Side-chain chemistry at a nanobody's interface with ribosomal protein bS6

The exposed face of a beta sheet poses a mixed chemical problem: nonpolar side chains lie beside charged ones, and a binder must cover the former without stranding the latter away from water. The target here, small ribosomal subunit protein bS6 from Bacillota, presented such a surface. Every structure and outcome below came from a predictive model, and no binding was measured.

Target sequence: MVNKYESIFIISPEVSEDDTKAIVEKIKGVIESHGQLESIDEWGKRKLAYPIKYHNEGYYVLVNFSSEPNFPHELERMYKITDGIIKNIIIKKDK

Starting nanobody: EVQLVESGGGLVKPGGSLRLSCAASGFTDSIQQMAWFRQAPGKEREFVSAIHIFGAPSYADSVKGRFTISRDNAKNSLYLQMNSLRAEDTAVYYCAASDGLDLRAPYEYWGQGTLVTVSS

Folding the sequences together gives this model.
């Protein structure tokens, strides 16, 4: 059974540009190894302004992917053990 | 789908208070973010306040310290407590919601609005 998921993760603004790229590539590889990466969008280090929905500083990465239901738990674990990732959310998309 | 219905608008004197409510129905478990916007006659719709999934509530500069946003997930409702109202707060107030994590995207769901008139 394959479900669609959306996830956002935030890399600490104190992480270097090179290490930021390495983190993004690591997470991209984990997703591609366990499912289909539908999109990856690096918002970068943005200070929020209206109409942006979120205020915290950091390097924002939005991913959409498809996988079997057991992978999101592994992705969450990978987020938590990856130095530099300071926040994450994974949601299941309906459809 | 998500449907939003605002209530609580009305006529109030300057310095007064109103509390707006927004009731959500449908696939409300999918709602990740909610906000209030307003539109005065002849003006563009403008941001008022939002509750975001990661952070504290945010407010437009013009309403900071006077308005308070809150959300009751059990009742699927969003509220806006408006204090120290001024004539320039006169507008139709809209509730908006998003079921996704893309913080750059426009809100997908909108109510039909509730009118707030602040007049002597």
């Amino acid at each position: 059974m394959v479900n669609k998921y959306e996830s956002i993760f935030i890399i600490s603004p104190e992480v270097s540009e090179d290490d930021t790229k390495a983190i993004v590539e690591k997470i991209k590889g984990v997703i591609e190894s366990h499912g289909q990466l539908e999109s990856i969008d690096e918002w970068g280090k943005r200070k929020l302004a209206y109409p942006i929905k979120y205020h915290n500083e950091g390097y924002y990465v939005l991913v959409n992917f498809s996988s079997e239901p057991n992978f999101p738990h592994e992705l969450e674990r990978m987020y938590k053990i990856t130095d530099g990732i300071i926040k994450n959310i994974i949601i299941k998309k309906d459809k | 789908e998500v449907q939003l219905v605002e209530s609580g608008g009305g006529l109030v004197k300057p310095g007064g208070s109103l509390r707006l409510s927004c009731a959500a129905s449908g696939f409300t478990d999918s709602i990740q973010q909610m906000a209030w916007f307003r539109q005065a006659p002849g003006k563009e719709r403008e941001f008022v306040s939002a509750i975001h999934i990661f952070g504290a509530p945010s407010y437009a500069d013009s309403v900071k310290g006077r308005f308070t946003i809150s959300r009751d997930n059990a009742k699927n409702s969003l509220y806006l407590q408006m204090n120290s109202l001024r004539a320039e707060d006169t507008a139709v107030y809209y509730c908006a919601a998003s079921d996704g994590l893309d913080l750059r995207a426009p809100y997908e769901y909108w109510g039909q609005g509730t009118l707030v008139t602040v007049s002597s």

Residues were numbered sequentially along each chain, not by an antibody scheme. In the starting model, the binder's CDR1 placed Q32 against target I91. In CDR2, H52 hydrogen-bonded to the backbone of target K53 and Y54, while binder I53 and F54 met target isoleucines. CDR3 reached target E6, D41, W43 and their neighbours. Each mutant was compared with the current lead, initially this design.

F54T, in the binder's CDR2, was predicted to be harmful. The phenylalanine had rested against target I8, I10, Y54, K87 and I89, whereas the threonine mutant could not be placed reliably. A short, partly polar side chain probably covered too little of this largely nonpolar patch.

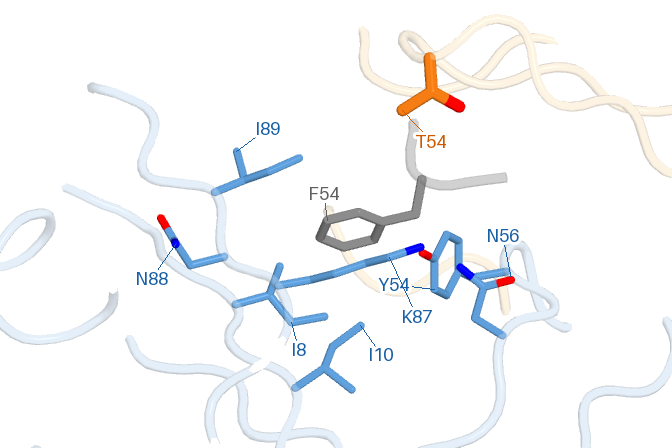
F54T is laid onto the earlier pose, with the old side chain gray, the new one orange, and target residues including I8, I10, Y54 and I89 blue. In every panel, a dashed line is a polar contact in that particular model; the text goes by what most predictions agree on, which may be fewer bonds.

G55V, also in CDR2, made predicted binding much stronger. Glycine had made no consistent contact, but valine lay against target Y60, and the binder shifted. The backbone of binder F54 now hydrogen-bonded to target Y60 and to the backbone of target A49, while binder A56 paired its backbone with that of target K47. In exchange, binder Q32 loosened from target I91, and binder H52 lost its hydrogen bond to target K53 and its packing against target Y54. Valine favors an extended backbone, so it may have shaped the loop as well as adding nonpolar surface. This mutant became the current lead.

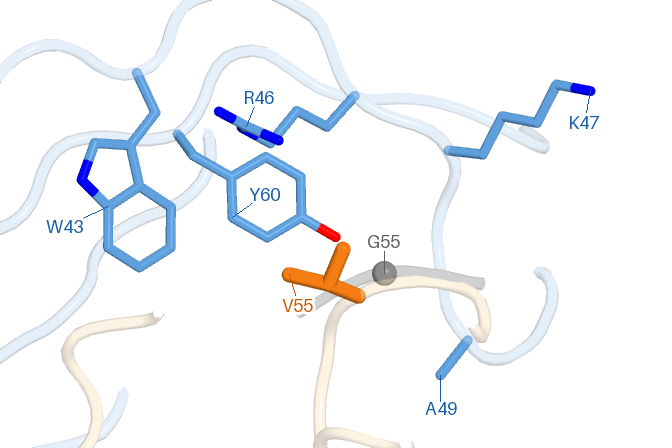
G55V is shown near target K47, A49 and Y60, with the old binder laid onto the new pose.

Y109Q, in CDR3, was predicted to be harmless, though it brought no gain. Neither tyrosine nor glutamine kept a lasting contact with the target, which probably explained the indifference. The current lead retained tyrosine.

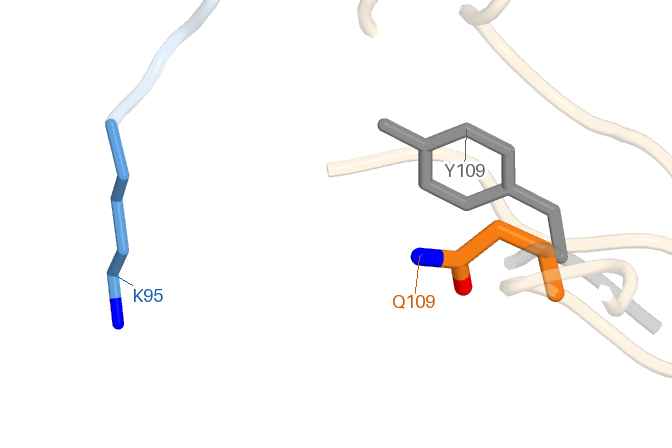
Y109Q is shown with target K95.

D102V, in CDR3, gave much lower predicted affinity. The aspartate had touched target L62 while lying near the acidic target residues E6 and D41. Removing a repulsive charge beside a leucine might seem attractive, yet the model found no dependable binding position with valine. The contacts did not explain the loss.

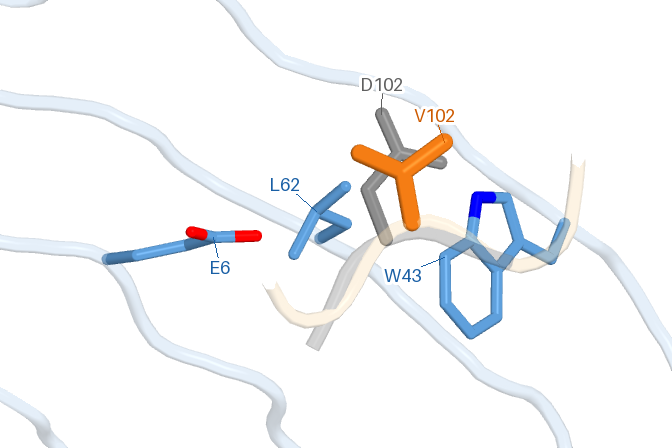
D102V is shown beside target E6, W43 and L62.

L101P, at the neighbouring CDR3 position, was predicted to be very harmful. Leucine had nestled among target E6, S7, I8, I89 and I91, with its backbone hydrogen-bonded to E6. With proline, the arrangement of the complex became uncertain. Proline lacks an amide hydrogen, restricts the backbone and has a shorter reach, so both bonding and packing may have suffered.

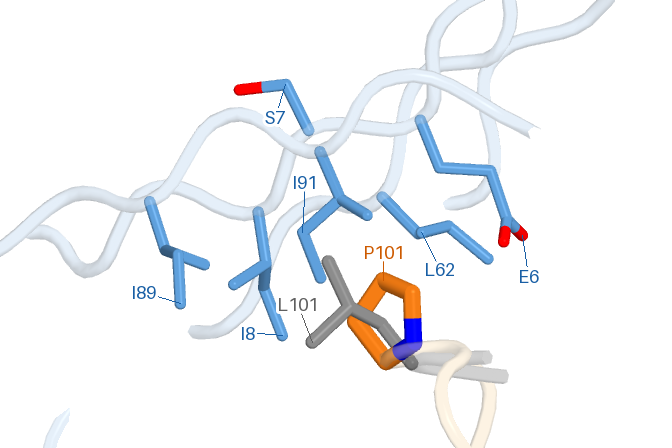
L101P is shown among target E6, S7, I8, I89 and I91.

L101F made predicted binding much weaker. Phenylalanine preserved the backbone amide and the nonpolar character, yet leucine's fit against the target isoleucines gave way to an unreliable placement. Hydrophobicity alone was apparently insufficient, and a flat ring may not have suited the space that a branched chain had occupied.

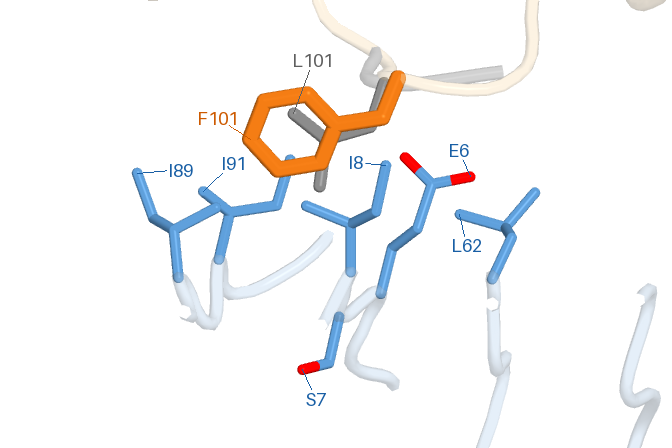
L101F is shown with target E6, I8, L62, I89 and I91.

D102G was predicted to be very harmful. Glycine removed both the charge near target E6 and D41 and the side chain touching target L62, and no well-defined complex resulted. Since glycine could hardly crowd its neighbours, valine's shape was unlikely to be the whole story at this position. Aspartate may have supported the conformation of CDR3.

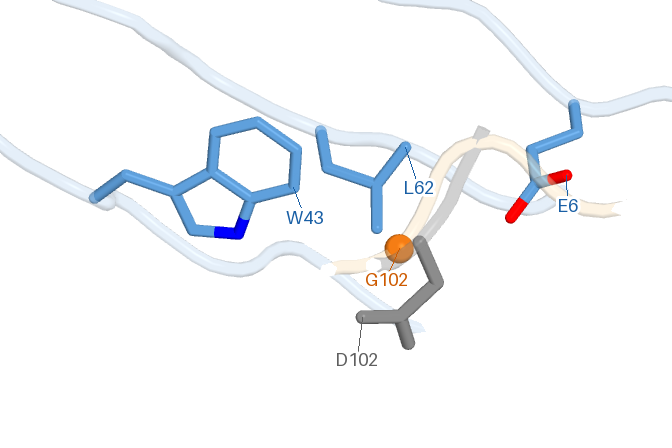
D102G is shown near target E6, W43 and L62.

Q32F, in CDR1, gave higher predicted affinity. In the current lead, glutamine had only grazed target I89 and I91, while phenylalanine packed against both. Isoleucine side chains offer an amide no hydrogen-bonding partner, so a broad nonpolar ring was plausibly the better match. The edit was carried forward with G55V.

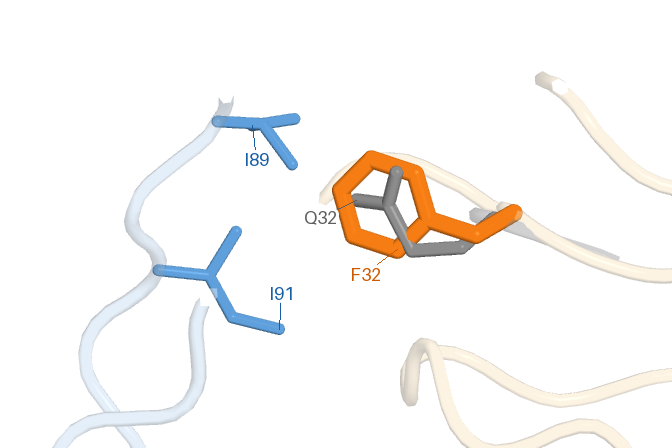
Q32F is shown beside target I89 and I91.

L101F, now made in the lead carrying F32, gave much lower predicted affinity. Leucine had still held its backbone bond to target E6 and its contacts with target I8, I89 and I91, and the mutant again lacked a trustworthy placement. Thus the same ring that suited binder position 32 failed at 101, although both positions faced some of the same isoleucines.

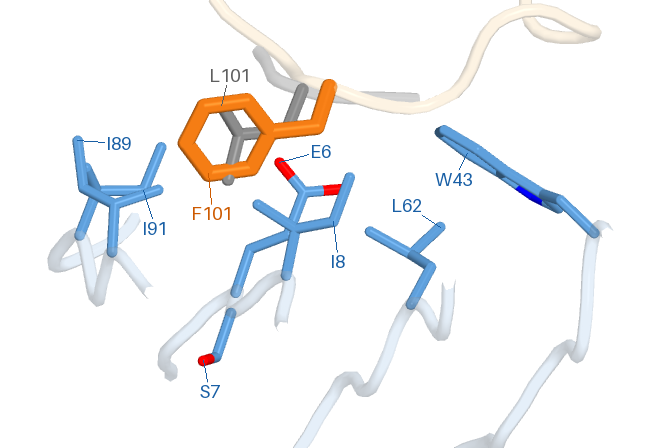
L101F is shown among target E6, I8, W43, L62, I89 and I91.

V55G, which restored the starting residue in CDR2, was predicted to be very harmful. The side chain lying against target Y60 was gone, and the model could no longer seat the binder with confidence. This reversal agreed with the earlier comparison and suggested that binder F32 could not substitute for the valine, which stayed.

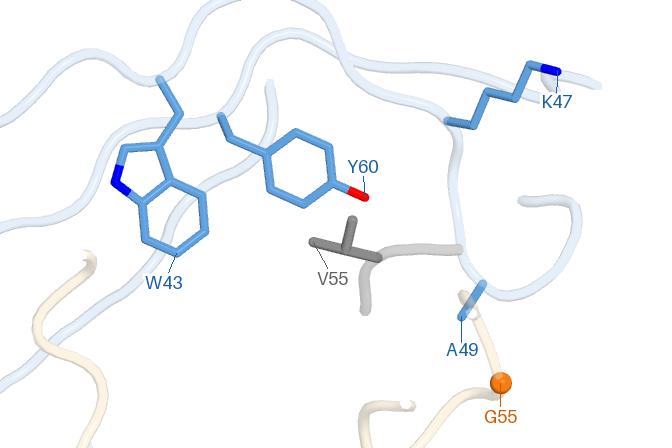
V55G is laid onto the earlier pose beside target W43, K47, A49 and Y60.

D99N, in CDR3, left predicted affinity essentially unchanged. Aspartate and asparagine each only brushed target I91. They are similar in shape but differ in charge, so the negative charge at this position seemed to matter little. The edit was not kept.

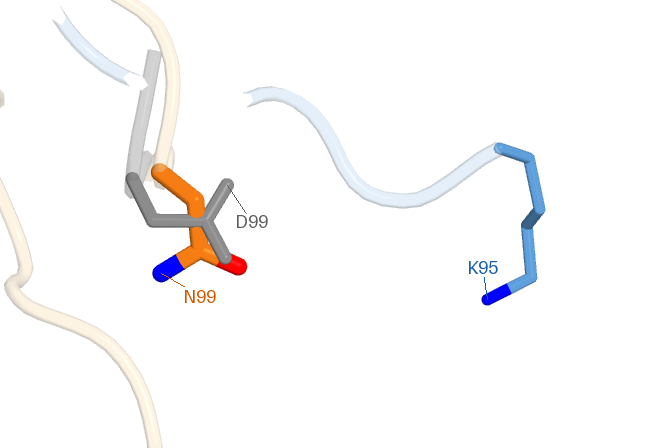
D99N is shown with target K95.

F54K made predicted binding much weaker. Phenylalanine had covered target I8, I10, K87 and I89, with backbone bonds to target A49 and Y60, but the lysine mutant had no reliable binding geometry. In the same pose, lysine would have brought a positive charge among isoleucines and near target K87, probably at a cost in both desolvation and repulsion.

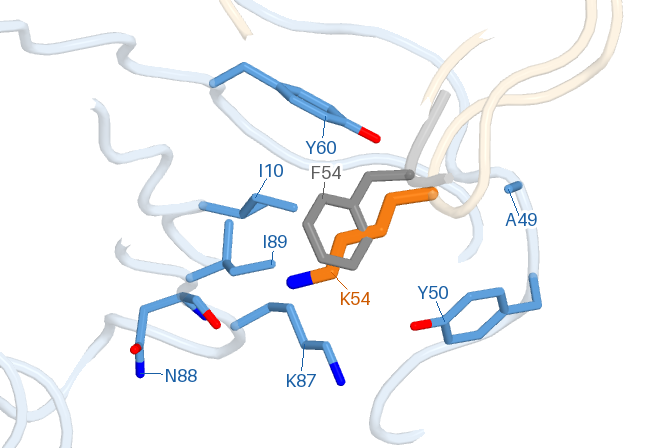
F54K is laid onto the earlier pose near target I10, A49, Y60, K87 and I89.

R104L, in CDR3, was predicted to be very harmful. Arginine had formed a salt bridge with target D41, whereas leucine found no stable partner. Binder F54 gained packing against target Y60, evidently without making up the difference. The likely cause was the loss of a long, positively charged side chain able to reach the carboxylate.

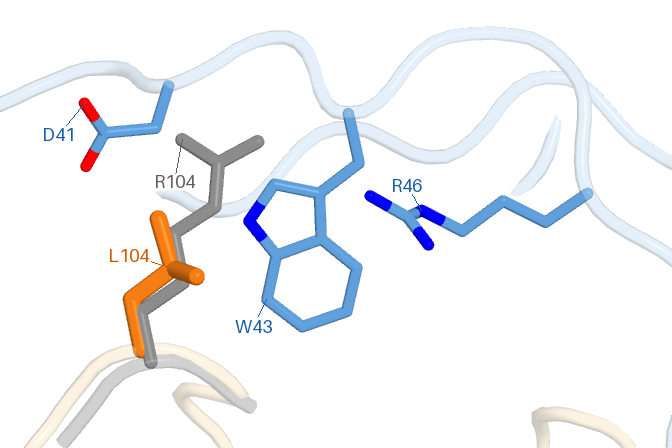
R104L is shown beside target D41, W43 and R46.

V55L gave lower predicted affinity. Leucine kept the contact with target Y60 and also reached target R46, and binder F54 gained packing on Y60. However, binder L103 lost its own contact with R46. The longer side chain may have competed with CDR3 for that residue, or supported the CDR2 backbone less well than beta-branched valine. Added contacts did not guarantee improvement, and valine remained.

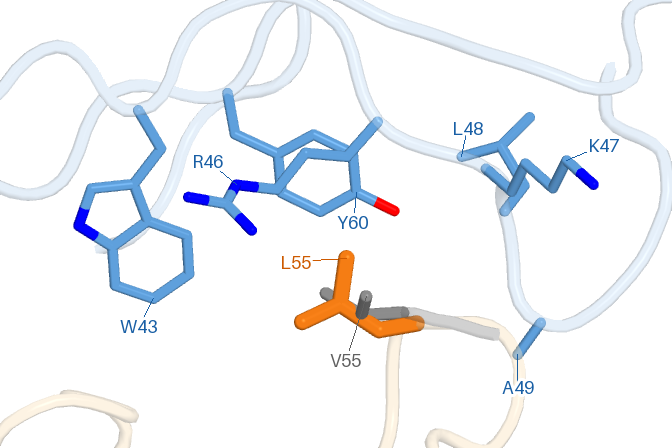
V55L is shown with target R46, K47, A49 and Y60.

D102I made predicted binding much weaker. In the current lead, aspartate lay against target L62 and close to target E6, while with isoleucine the binder's position was unresolved. Valine, glycine and isoleucine had all removed the carboxylate, which was consistent with a role for it in loop shape or solvation, although the contacts revealed no such role.

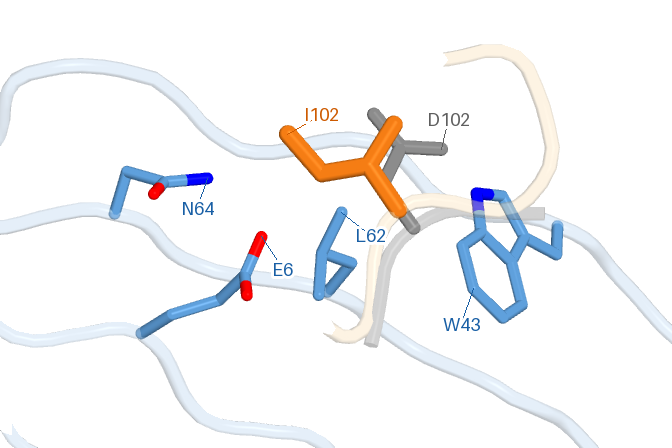
D102I is shown near target E6, W43, L62 and N64.

L101W was predicted to be very harmful. Leucine's packing around target S7 and I8 and its backbone bond to target E6 were replaced by no credible arrangement. Tryptophan is larger still than phenylalanine, so the result fitted the idea of a site with limited room.

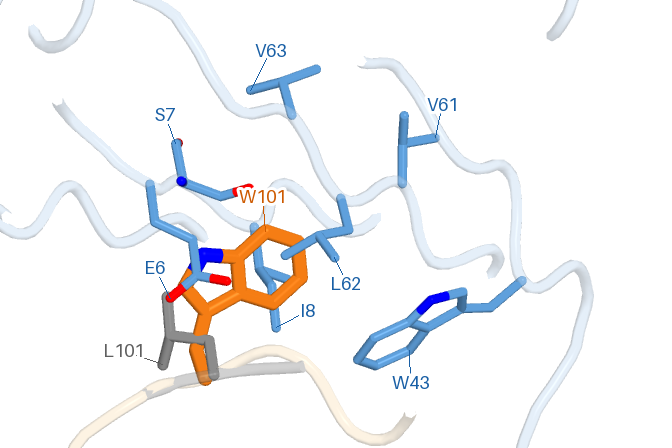
L101W is laid onto the earlier pose among target E6, S7, I8, W43 and L62.

F54L was predicted to be helpful. Leucine retained the contacts with target I8, I10, K87 and I89, along with the backbone bonds to target A49 and Y60. Because the partners were unchanged, they did not explain the gain. Leucine may have fitted among the isoleucines more comfortably than a rigid ring, while supplying the uncharged bulk that threonine and lysine lacked. The edit was kept.

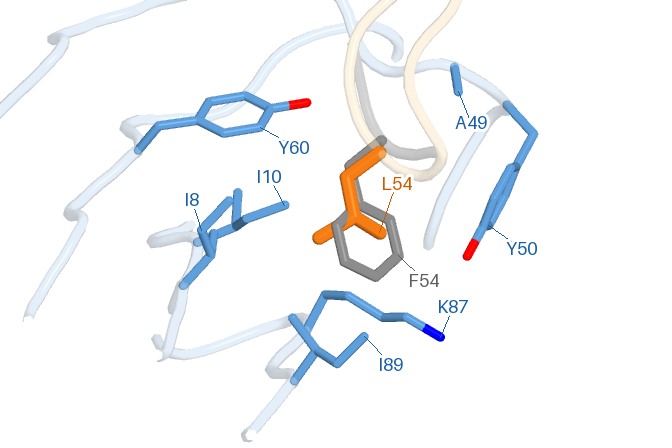
F54L is shown among target I8, I10, A49, Y60, K87 and I89.

The best design overall combined Q32F, F54L and G55V. Its predicted binding was much stronger than that of the starting nanobody, and its interface was modelled with confidence.

Final sequence: EVQLVESGGGLVKPGGSLRLSCAASGFTDSIFQMAWFRQAPGKEREFVSAIHILVAPSYADSVKGRFTISRDNAKNSLYLQMNSLRAEDTAVYYCAASDGLDLRAPYEYWGQGTLVTVSS

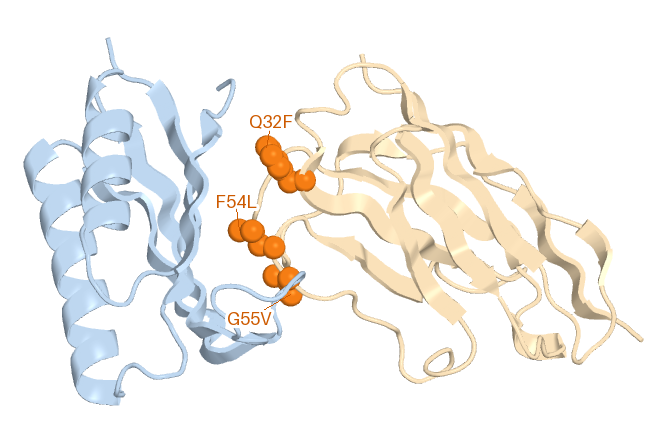
The whole final complex is shown with the target pale blue, the binder pale orange, and the side chains that differ from the start as orange spheres.

Taken together, the predictions favored a binder that covered the target's exposed isoleucines with nonpolar side chains of the right shape. That meant phenylalanine at binder position 32 against target I89 and I91, leucine at 54 against target I8, I10 and I89, and leucine at 101 against target I8, I89 and I91. Valine was preferred at binder position 55, beside target Y60, in a pose where CDR2 formed backbone hydrogen bonds with target K47 and A49. In CDR3, the predictions also favored arginine at 104 for its salt bridge to target D41, and aspartate at 102 despite the nearby target E6. Binder L103 lay against target W43 and R46 but was never varied, while the edits tried at 99 and 109 made little difference.

The changes to avoid, according to the predictions, were a small polar or positively charged residue at binder position 54, glycine or the longer leucine at 55, proline or a large aromatic ring at 101, glycine or a branched nonpolar residue at 102, and a nonpolar replacement for the arginine at 104.